Biochemist: An arginine on a loop of the target stands out at this site, next to a strand of valine and leucines. The target is the pyrroloquinoline quinone biosynthesis peptide chaperone PqqD: MRRGEVGASKTLSRADRPRLPAYVRLQRDETRESWVLQGPERVLLLDETSKEILDLCNGERSVAAIVTMLCEAYDAPVAVIEQDVLAVLRLLADKRLLDWRASDETA

The starting design is a 73-residue minibinder: NFYKDFKKLIESAIENPDEDPPIIDIRYEPNSENMREEIFILRKALERVKNSKKAKRLAIKLEIFADIFEKQQ

Predicted structure:
């Protein structure tokens, strides 16, 4: 098992603290006024929701905290927002375009 | 295969015209030797879809893909 796989469970969860790896960049396509996520061997064409989620992924916020912030900003059902956030982040994790840290369990 | 996957998205744009398209994953080295022809066919197929917000959004994504493909040439 290598990096991301060793540092977290098999599946990203609410307690994990996601961030973009150093080799992944969020960039704007100026011609089409769209956001793309650029990785070493691929580009993902994002929608607005995915871009907003990734803006909150700073390695310190848990998924749960990200969901709370989006709920406050968009006044939408928590369950819907959580499902969307986890789906986006797990898709990126499967493509090795996302890092995360497990929550500190010493407390 | 990008061509086959994108064709399915166009079919979905007919069936679900108000749905948002998914995140589209583009590899730097497309697997099709006939990519220009395939892009042309997909472009024409999208033009035939009327009254579909999903088709309009897919057309934007296809052009981003086309730009990426041409930069690799």
């Amino acid at each position: 098992m290598r990096r991301g796989e060793v540092g977290a469970s098999k599946t990203l969860s609410r307690a994990d603290r996601p961030r973009l790896p150093a080799y992944v960049r969020l960039q704007r396509d100026e011609t089409r006024e769209s956001w793309v996520l650029q990785g070493p061997e691929r580009v993902l064409l994002l929608d607005e929701t995915s871009k907003e989620i990734l803006d909150l992924c700073n390695g310190e916020r848990s998924v749960a905290a990200i969901v709370t912030m989006l709920c406050e900003a968009y006044d939408a059902p928590v369950a819907v927002i959580e499902q969307d956030v986890l789906a986006v982040l797990r898709l990126l994790a499967d493509k090795r375009l996302l890092d995360w840290r497990a929550s500190d369990e010493t407390a | 295969n990008f061509y086959k996957d994108f064709k399915k998205l166009i079919e979905s744009a007919i069936e679900n015209p108000d749905e948002d398209p998914p995140i589209i994953d583009i590899r730097y080295e497309p697997n099709s030797e006939n990519m220009r022809e395939e892009i042309f066919i997909l472009r024409k197929a999208l033009e035939r879809v009327k009254n579909s917000k999903k088709a309009k959004r897919l057309a934007i994504k296809l052009e981003i893909f086309a730009d990426i493909f041409e930069k690799q040439q």

How do they meet?

Structural biologist: Every structure and every effect on binding here is a computed judgment from a prediction model, with nothing measured. Binder Ile24 and Ile26 form backbone hydrogen bonds with target Leu45 and Val43, while the binder's third helix lies against that arginine, Arg32.

Biochemist: What does the swap S52P do?

Structural biologist: Computed binding goes down sharply. Binder Ser52 sits in a loop with no steady target contact, so contacts don't explain why the variant has no reliable placement.

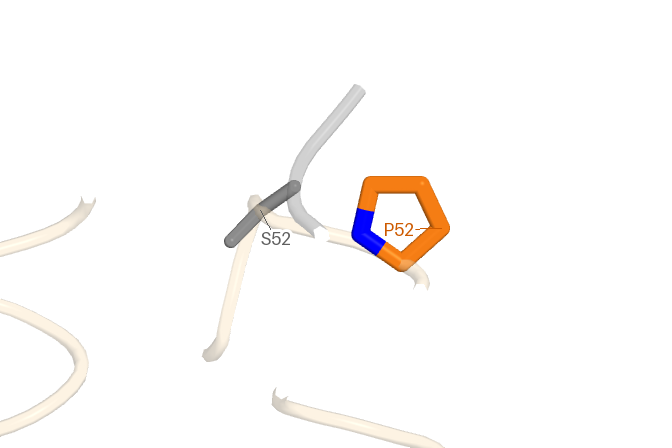
S52P, with the old side chain gray and the new orange; target residues, blue in close-ups, are too distant to be drawn here. Here and below, any dashes link polar atoms that lie close in one sampled model; only those that persist from model to model count as bonds in the text.

Biochemist: And D67P?

Structural biologist: It is predicted to be very harmful. Binder Asp67 forms a salt bridge with target Arg32, and the variant has no dependable pose. Proline removes the charge and may also distort the third helix.

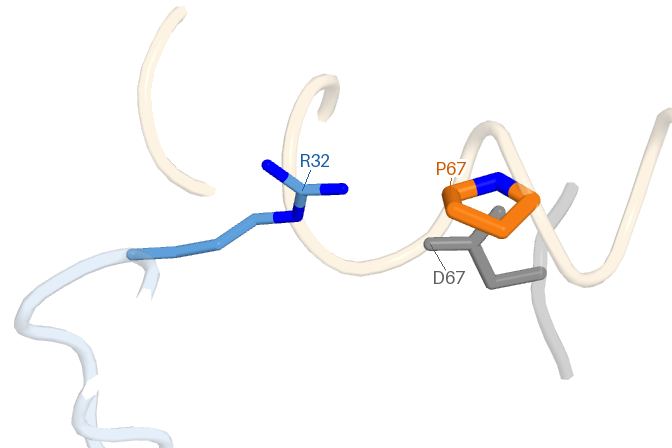
D67P with target Arg32.

Biochemist: How does I23E fare?

Structural biologist: The predicted effect is negative. Binder Ile23, in a loop, rests against target Leu44 and Leu91. The new contacts are uncertain, but a carboxylate probably suits that hydrophobic patch poorly.

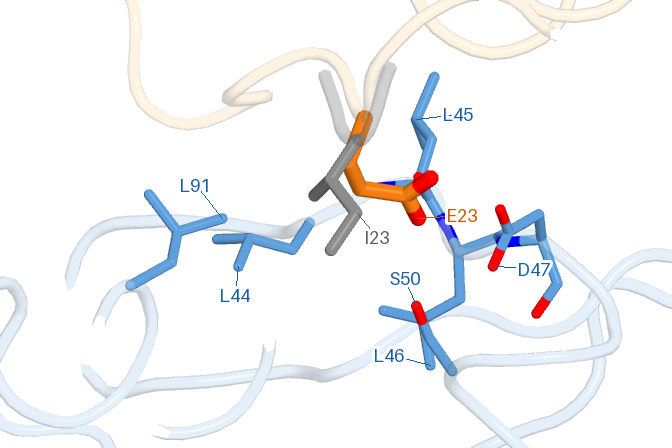
I23E laid onto the earlier pose, with target Leu44, Leu46 and Leu91.

Biochemist: What about R27L+I60L+K61M+E63M?

Structural biologist: That step is inferior by the score. Binder Arg27 lies against target Arg42; on the binder's third helix, Ile60 and Glu63 touch target Arg32, and Lys61 touches target Leu45. The variant cannot be placed with confidence, and no single swap can be blamed.

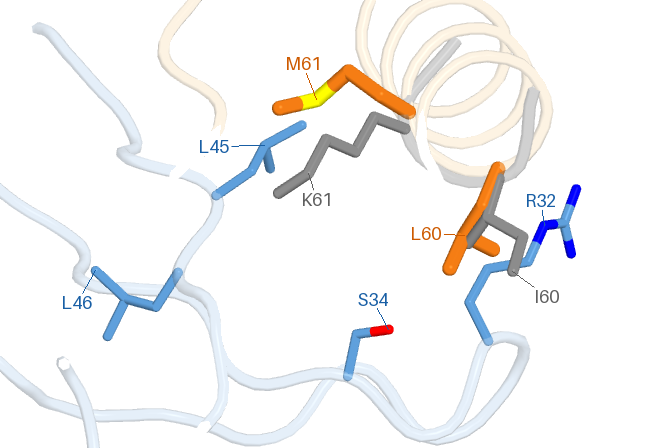
K61M and I60L laid onto the earlier pose, with target Arg32 and Leu45.

Biochemist: What happens with Y28H?

Structural biologist: It is computed to be strongly unfavorable. Binder Tyr28, in a loop, leans on target Arg42 and Val43 and makes a backbone hydrogen bond with target Glu41. Histidine yields no convincing pose, perhaps because its smaller ring fits that surface less well.

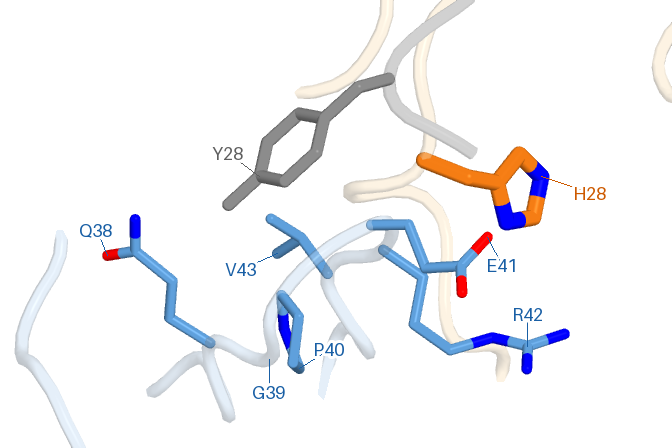
Y28H laid onto the earlier pose, with target Glu41, Arg42 and Val43.

Biochemist: And the charge reversal K61E?

Structural biologist: Computed binding drops steeply. Binder Lys61 lies along target Leu45, plausibly using its long hydrocarbon stem. Glutamate is shorter and oppositely charged, but with no settled pose the cause stays open.

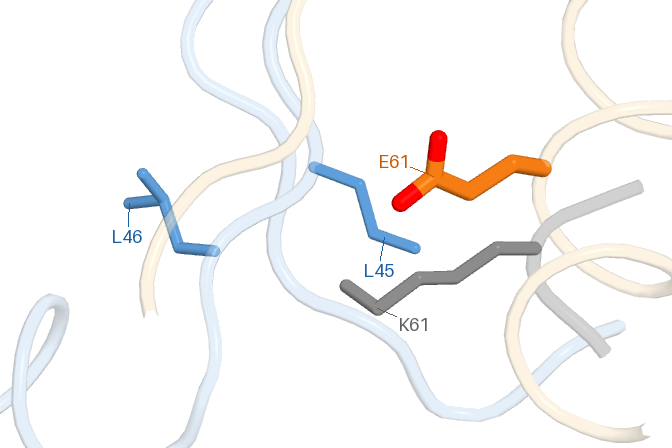
K61E with target Leu45 and Leu46.

Biochemist: What does R27P do?

Structural biologist: The predicted effect is positive, and this becomes the current lead. Binder Arg27 holds a positive charge close to target Arg42, whereas proline in this loop only grazes target Glu41 and Arg42. Relief of repulsion is a likely reason, and a stiffer loop may contribute.

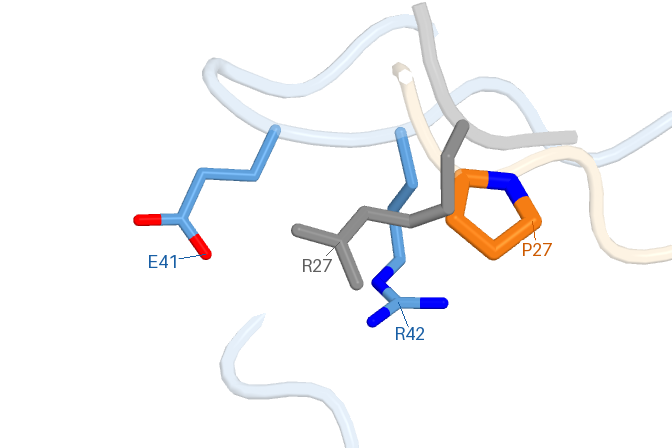
R27P with target Glu41 and Arg42.

Biochemist: With Pro27 carried forward, how does L9N fare?

Structural biologist: It is inferior to the current lead by the score. Neither residue at this position in the binder's first helix steadily touches the target, so contacts offer no explanation. Asparagine may support the helix less well.

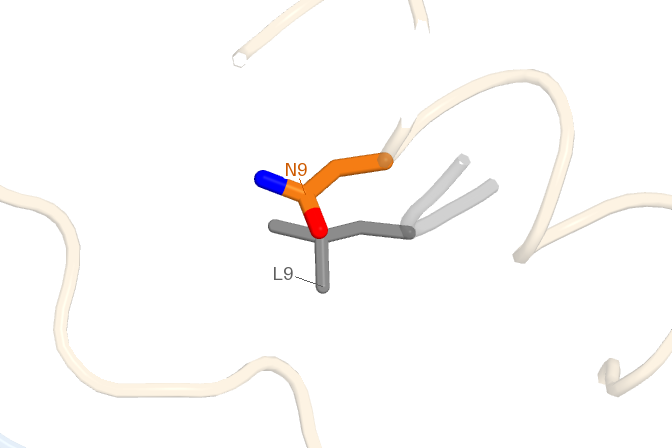
L9N, with no target residue near enough to be drawn.

Biochemist: What about D20G+I23K+I60L+I64K?

Structural biologist: The predicted effect is strongly negative. In the current lead, Asp20 has no steady partner, Ile23 meets target Leu44, Ser50 and Leu91, Ile60 meets target Arg32, and Ile64 meets target Arg32 and Leu45. No reliable pose remains. Lysines at two hydrophobic contacts are plausible culprits, though neither is tested alone.

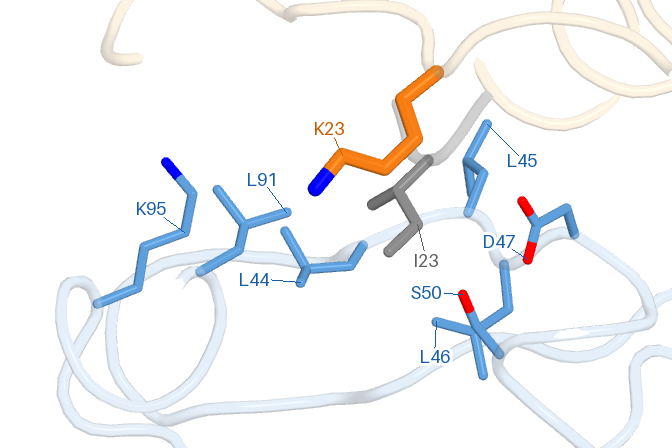
I23K laid onto the earlier pose, with target Leu44, Ser50 and Leu91.

Biochemist: And E63D?

Structural biologist: Computed binding goes far down. Binder Glu63 rests against target Arg32, and the variant's placement is uncertain. Aspartate keeps the charge with less reach, but that contact alone doesn't explain so large a loss.

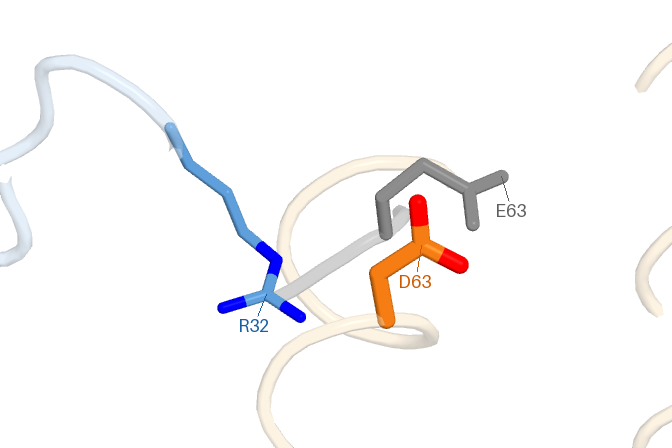
E63D with target Arg32.

Biochemist: How does D20E+Y28W+I60L+E63K turn out?

Structural biologist: It is far inferior by the score. The current lead's Tyr28 lies along target Pro40 through Val43, and its Ile60 and Glu63 touch target Arg32. Tryptophan may be too bulky, or lysine may repel that arginine, but the swaps come together and give no trustworthy pose.

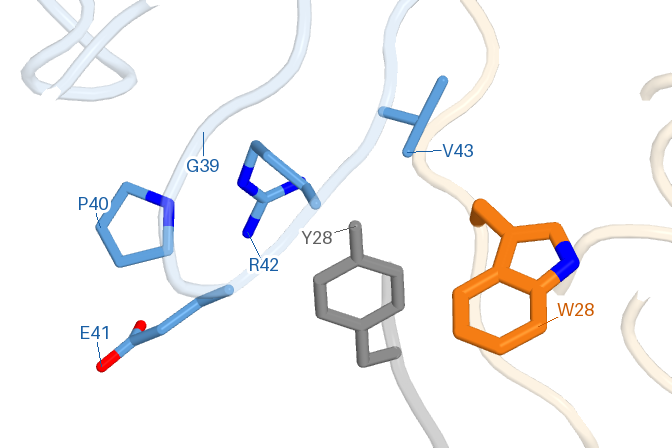
Y28W laid onto the earlier pose, with target Pro40 through Val43.

Biochemist: And D20S+I23R+D25I+P27S?

Structural biologist: This step is predicted to be very harmful. Asp25, on the binder's strand, forms salt bridges with target Arg42 and Lys95, which isoleucine cannot make. The binder also gives up hydrophobic Ile23 and the earlier gain of Pro27. Any of these could account for the lack of a clear pose.

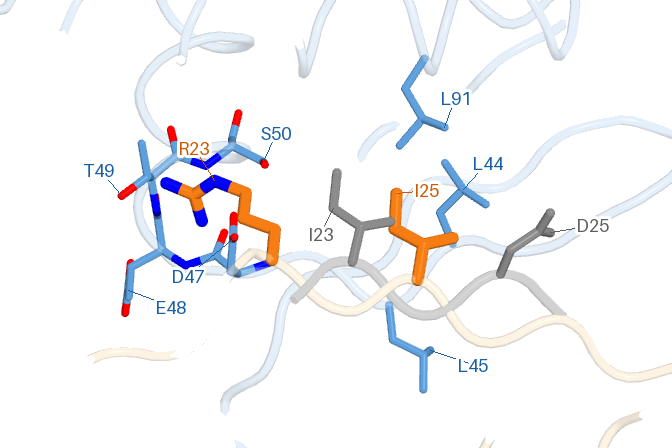
I23R and D25I laid onto the earlier pose, with target Leu44, Leu45 and Leu91.

Biochemist: What comes of P22I+P27I+Y28I+I60Q?

Structural biologist: It is computed to be highly unfavorable. Binder Pro22 only brushes target Leu45 and Asp47, and binder Pro27 makes similarly light contacts, but both may shape the loops flanking the binder's strand. The Tyr28 ring and the isoleucine facing target Arg32 go too. With no secure placement, the causes can't be separated.

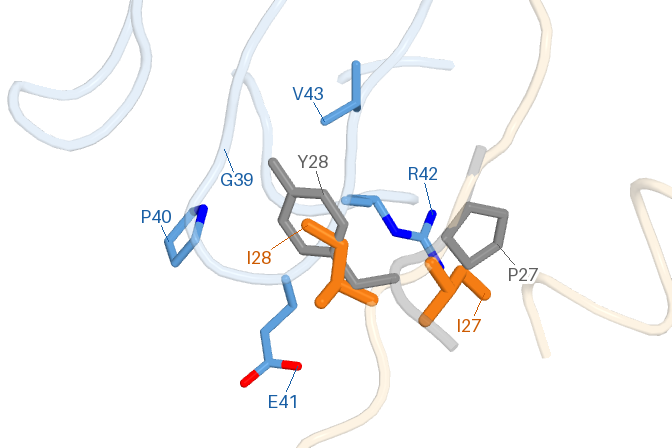
Y28I and P27I with target Pro40 through Val43.

Biochemist: How does D20W+P21A+I23L+I64M fare?

Structural biologist: The predicted effect is large and negative. Binder Pro21, in the loop before the strand, grazes target Asp47, while binder Ile23 and Ile64 meet target Leu44 and Leu45, respectively. Leucine and methionine stay hydrophobic, so shape or the altered loop may matter, but the variant has no reliable pose to tell us.

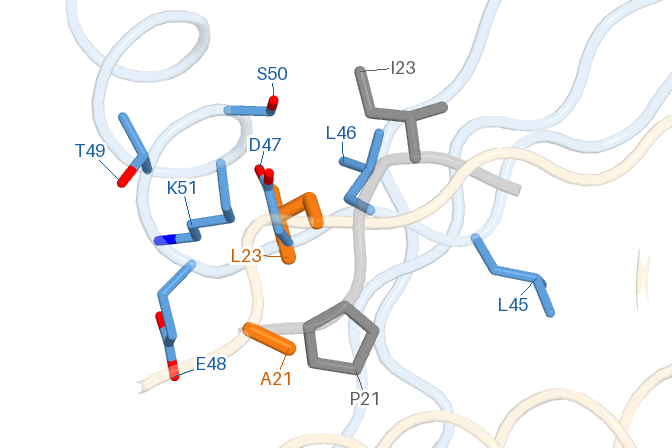
I23L and P21A laid onto the earlier pose, with target Leu45, Asp47 and Ser50.

Biochemist: What about Y28K alone?

Structural biologist: Computed binding falls a long way. Binder Tyr28 covers target Pro40 through Val43, while lysine gives no credible pose. As with histidine, losing tyrosine's particular shape may matter, and lysine could also repel target Arg42.

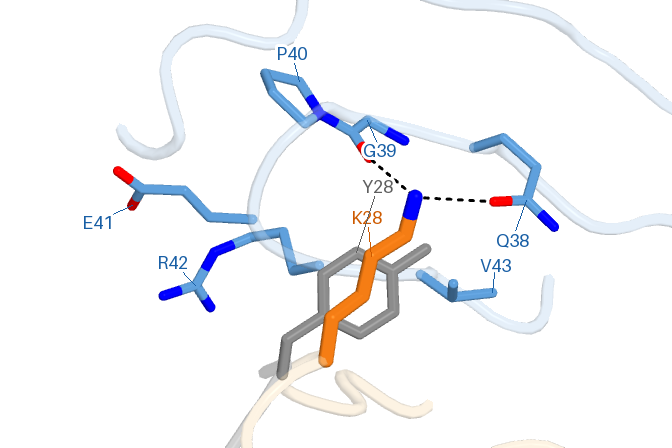
Y28K with target Pro40 through Val43.

Biochemist: And D25E+I26V+E37K+E63D?

Structural biologist: The predicted effect is strongly positive, making this the current lead. Binder Glu25 keeps the salt bridges to target Arg42 and Lys95 and the contact with Leu44. Binder Val26 keeps the backbone bond to target Val43 and the packing against Val43 and Leu45. Position 37, in the binder's second helix, has no steady partner before or after. Binder Asp63 now only skims target Arg32, and binder Tyr28 loses its contacts with target Pro40 and Glu41, including the backbone bond.

Glutamate's longer reach may suit the two basic residues, but no swap can take the credit. E63D alone is predicted to be very harmful, so its effect is either outweighed or changed by its companions.

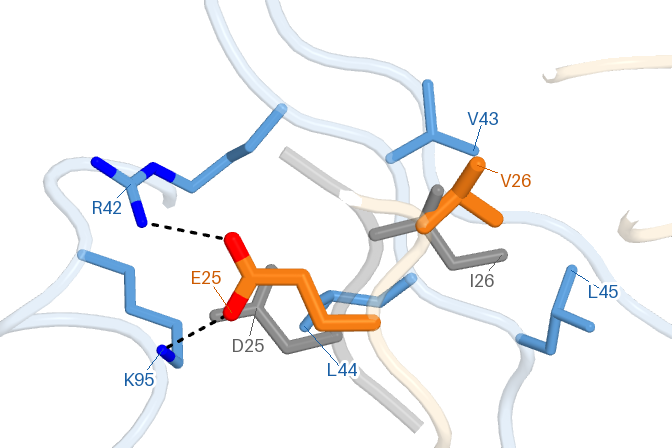
D25E and I26V with target Arg42, Val43, Leu44, Leu45 and Lys95.

Biochemist: Which design is best overall?

Structural biologist: That one, far superior to the start by the score and with a confidently predicted interface. It carries D25E+I26V+R27P+E37K+E63D: NFYKDFKKLIESAIENPDEDPPIIEVPYEPNSENMRKEIFILRKALERVKNSKKAKRLAIKLDIFADIFEKQQ

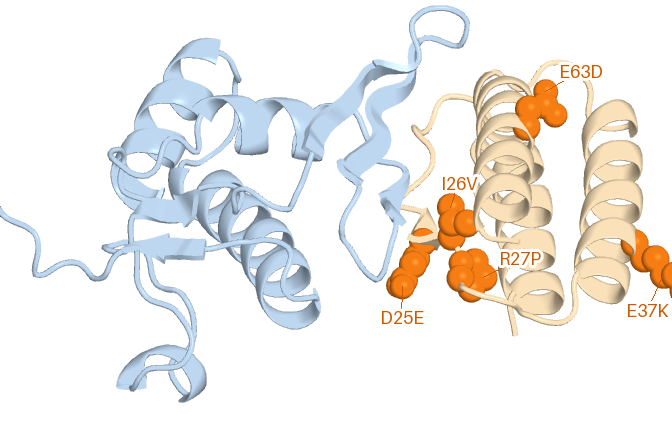
The whole final complex, with the target pale blue, the binder pale orange and side chains that differ from the start as orange spheres.

Biochemist: So what does this target want from a binder?

Structural biologist: The predictions favor a short binder strand pairing with target Val43 and Leu45, with branched hydrophobic residues at 24 and 26 and an acid at 25 for target Arg42 and Lys95. They favor isoleucine at 23 against target Leu44, proline over arginine at 27, and tyrosine over histidine or lysine at 28. On the binder's third helix, Ile60, Ile64 and Asp67 engage target Arg32, Ile68 meets target Val43, and Lys61 hydrogen-bonds to the backbone of target Leu46. They disfavor charge at binder position 23, glutamate at 61, asparagine at 9, and proline at 52 or 67.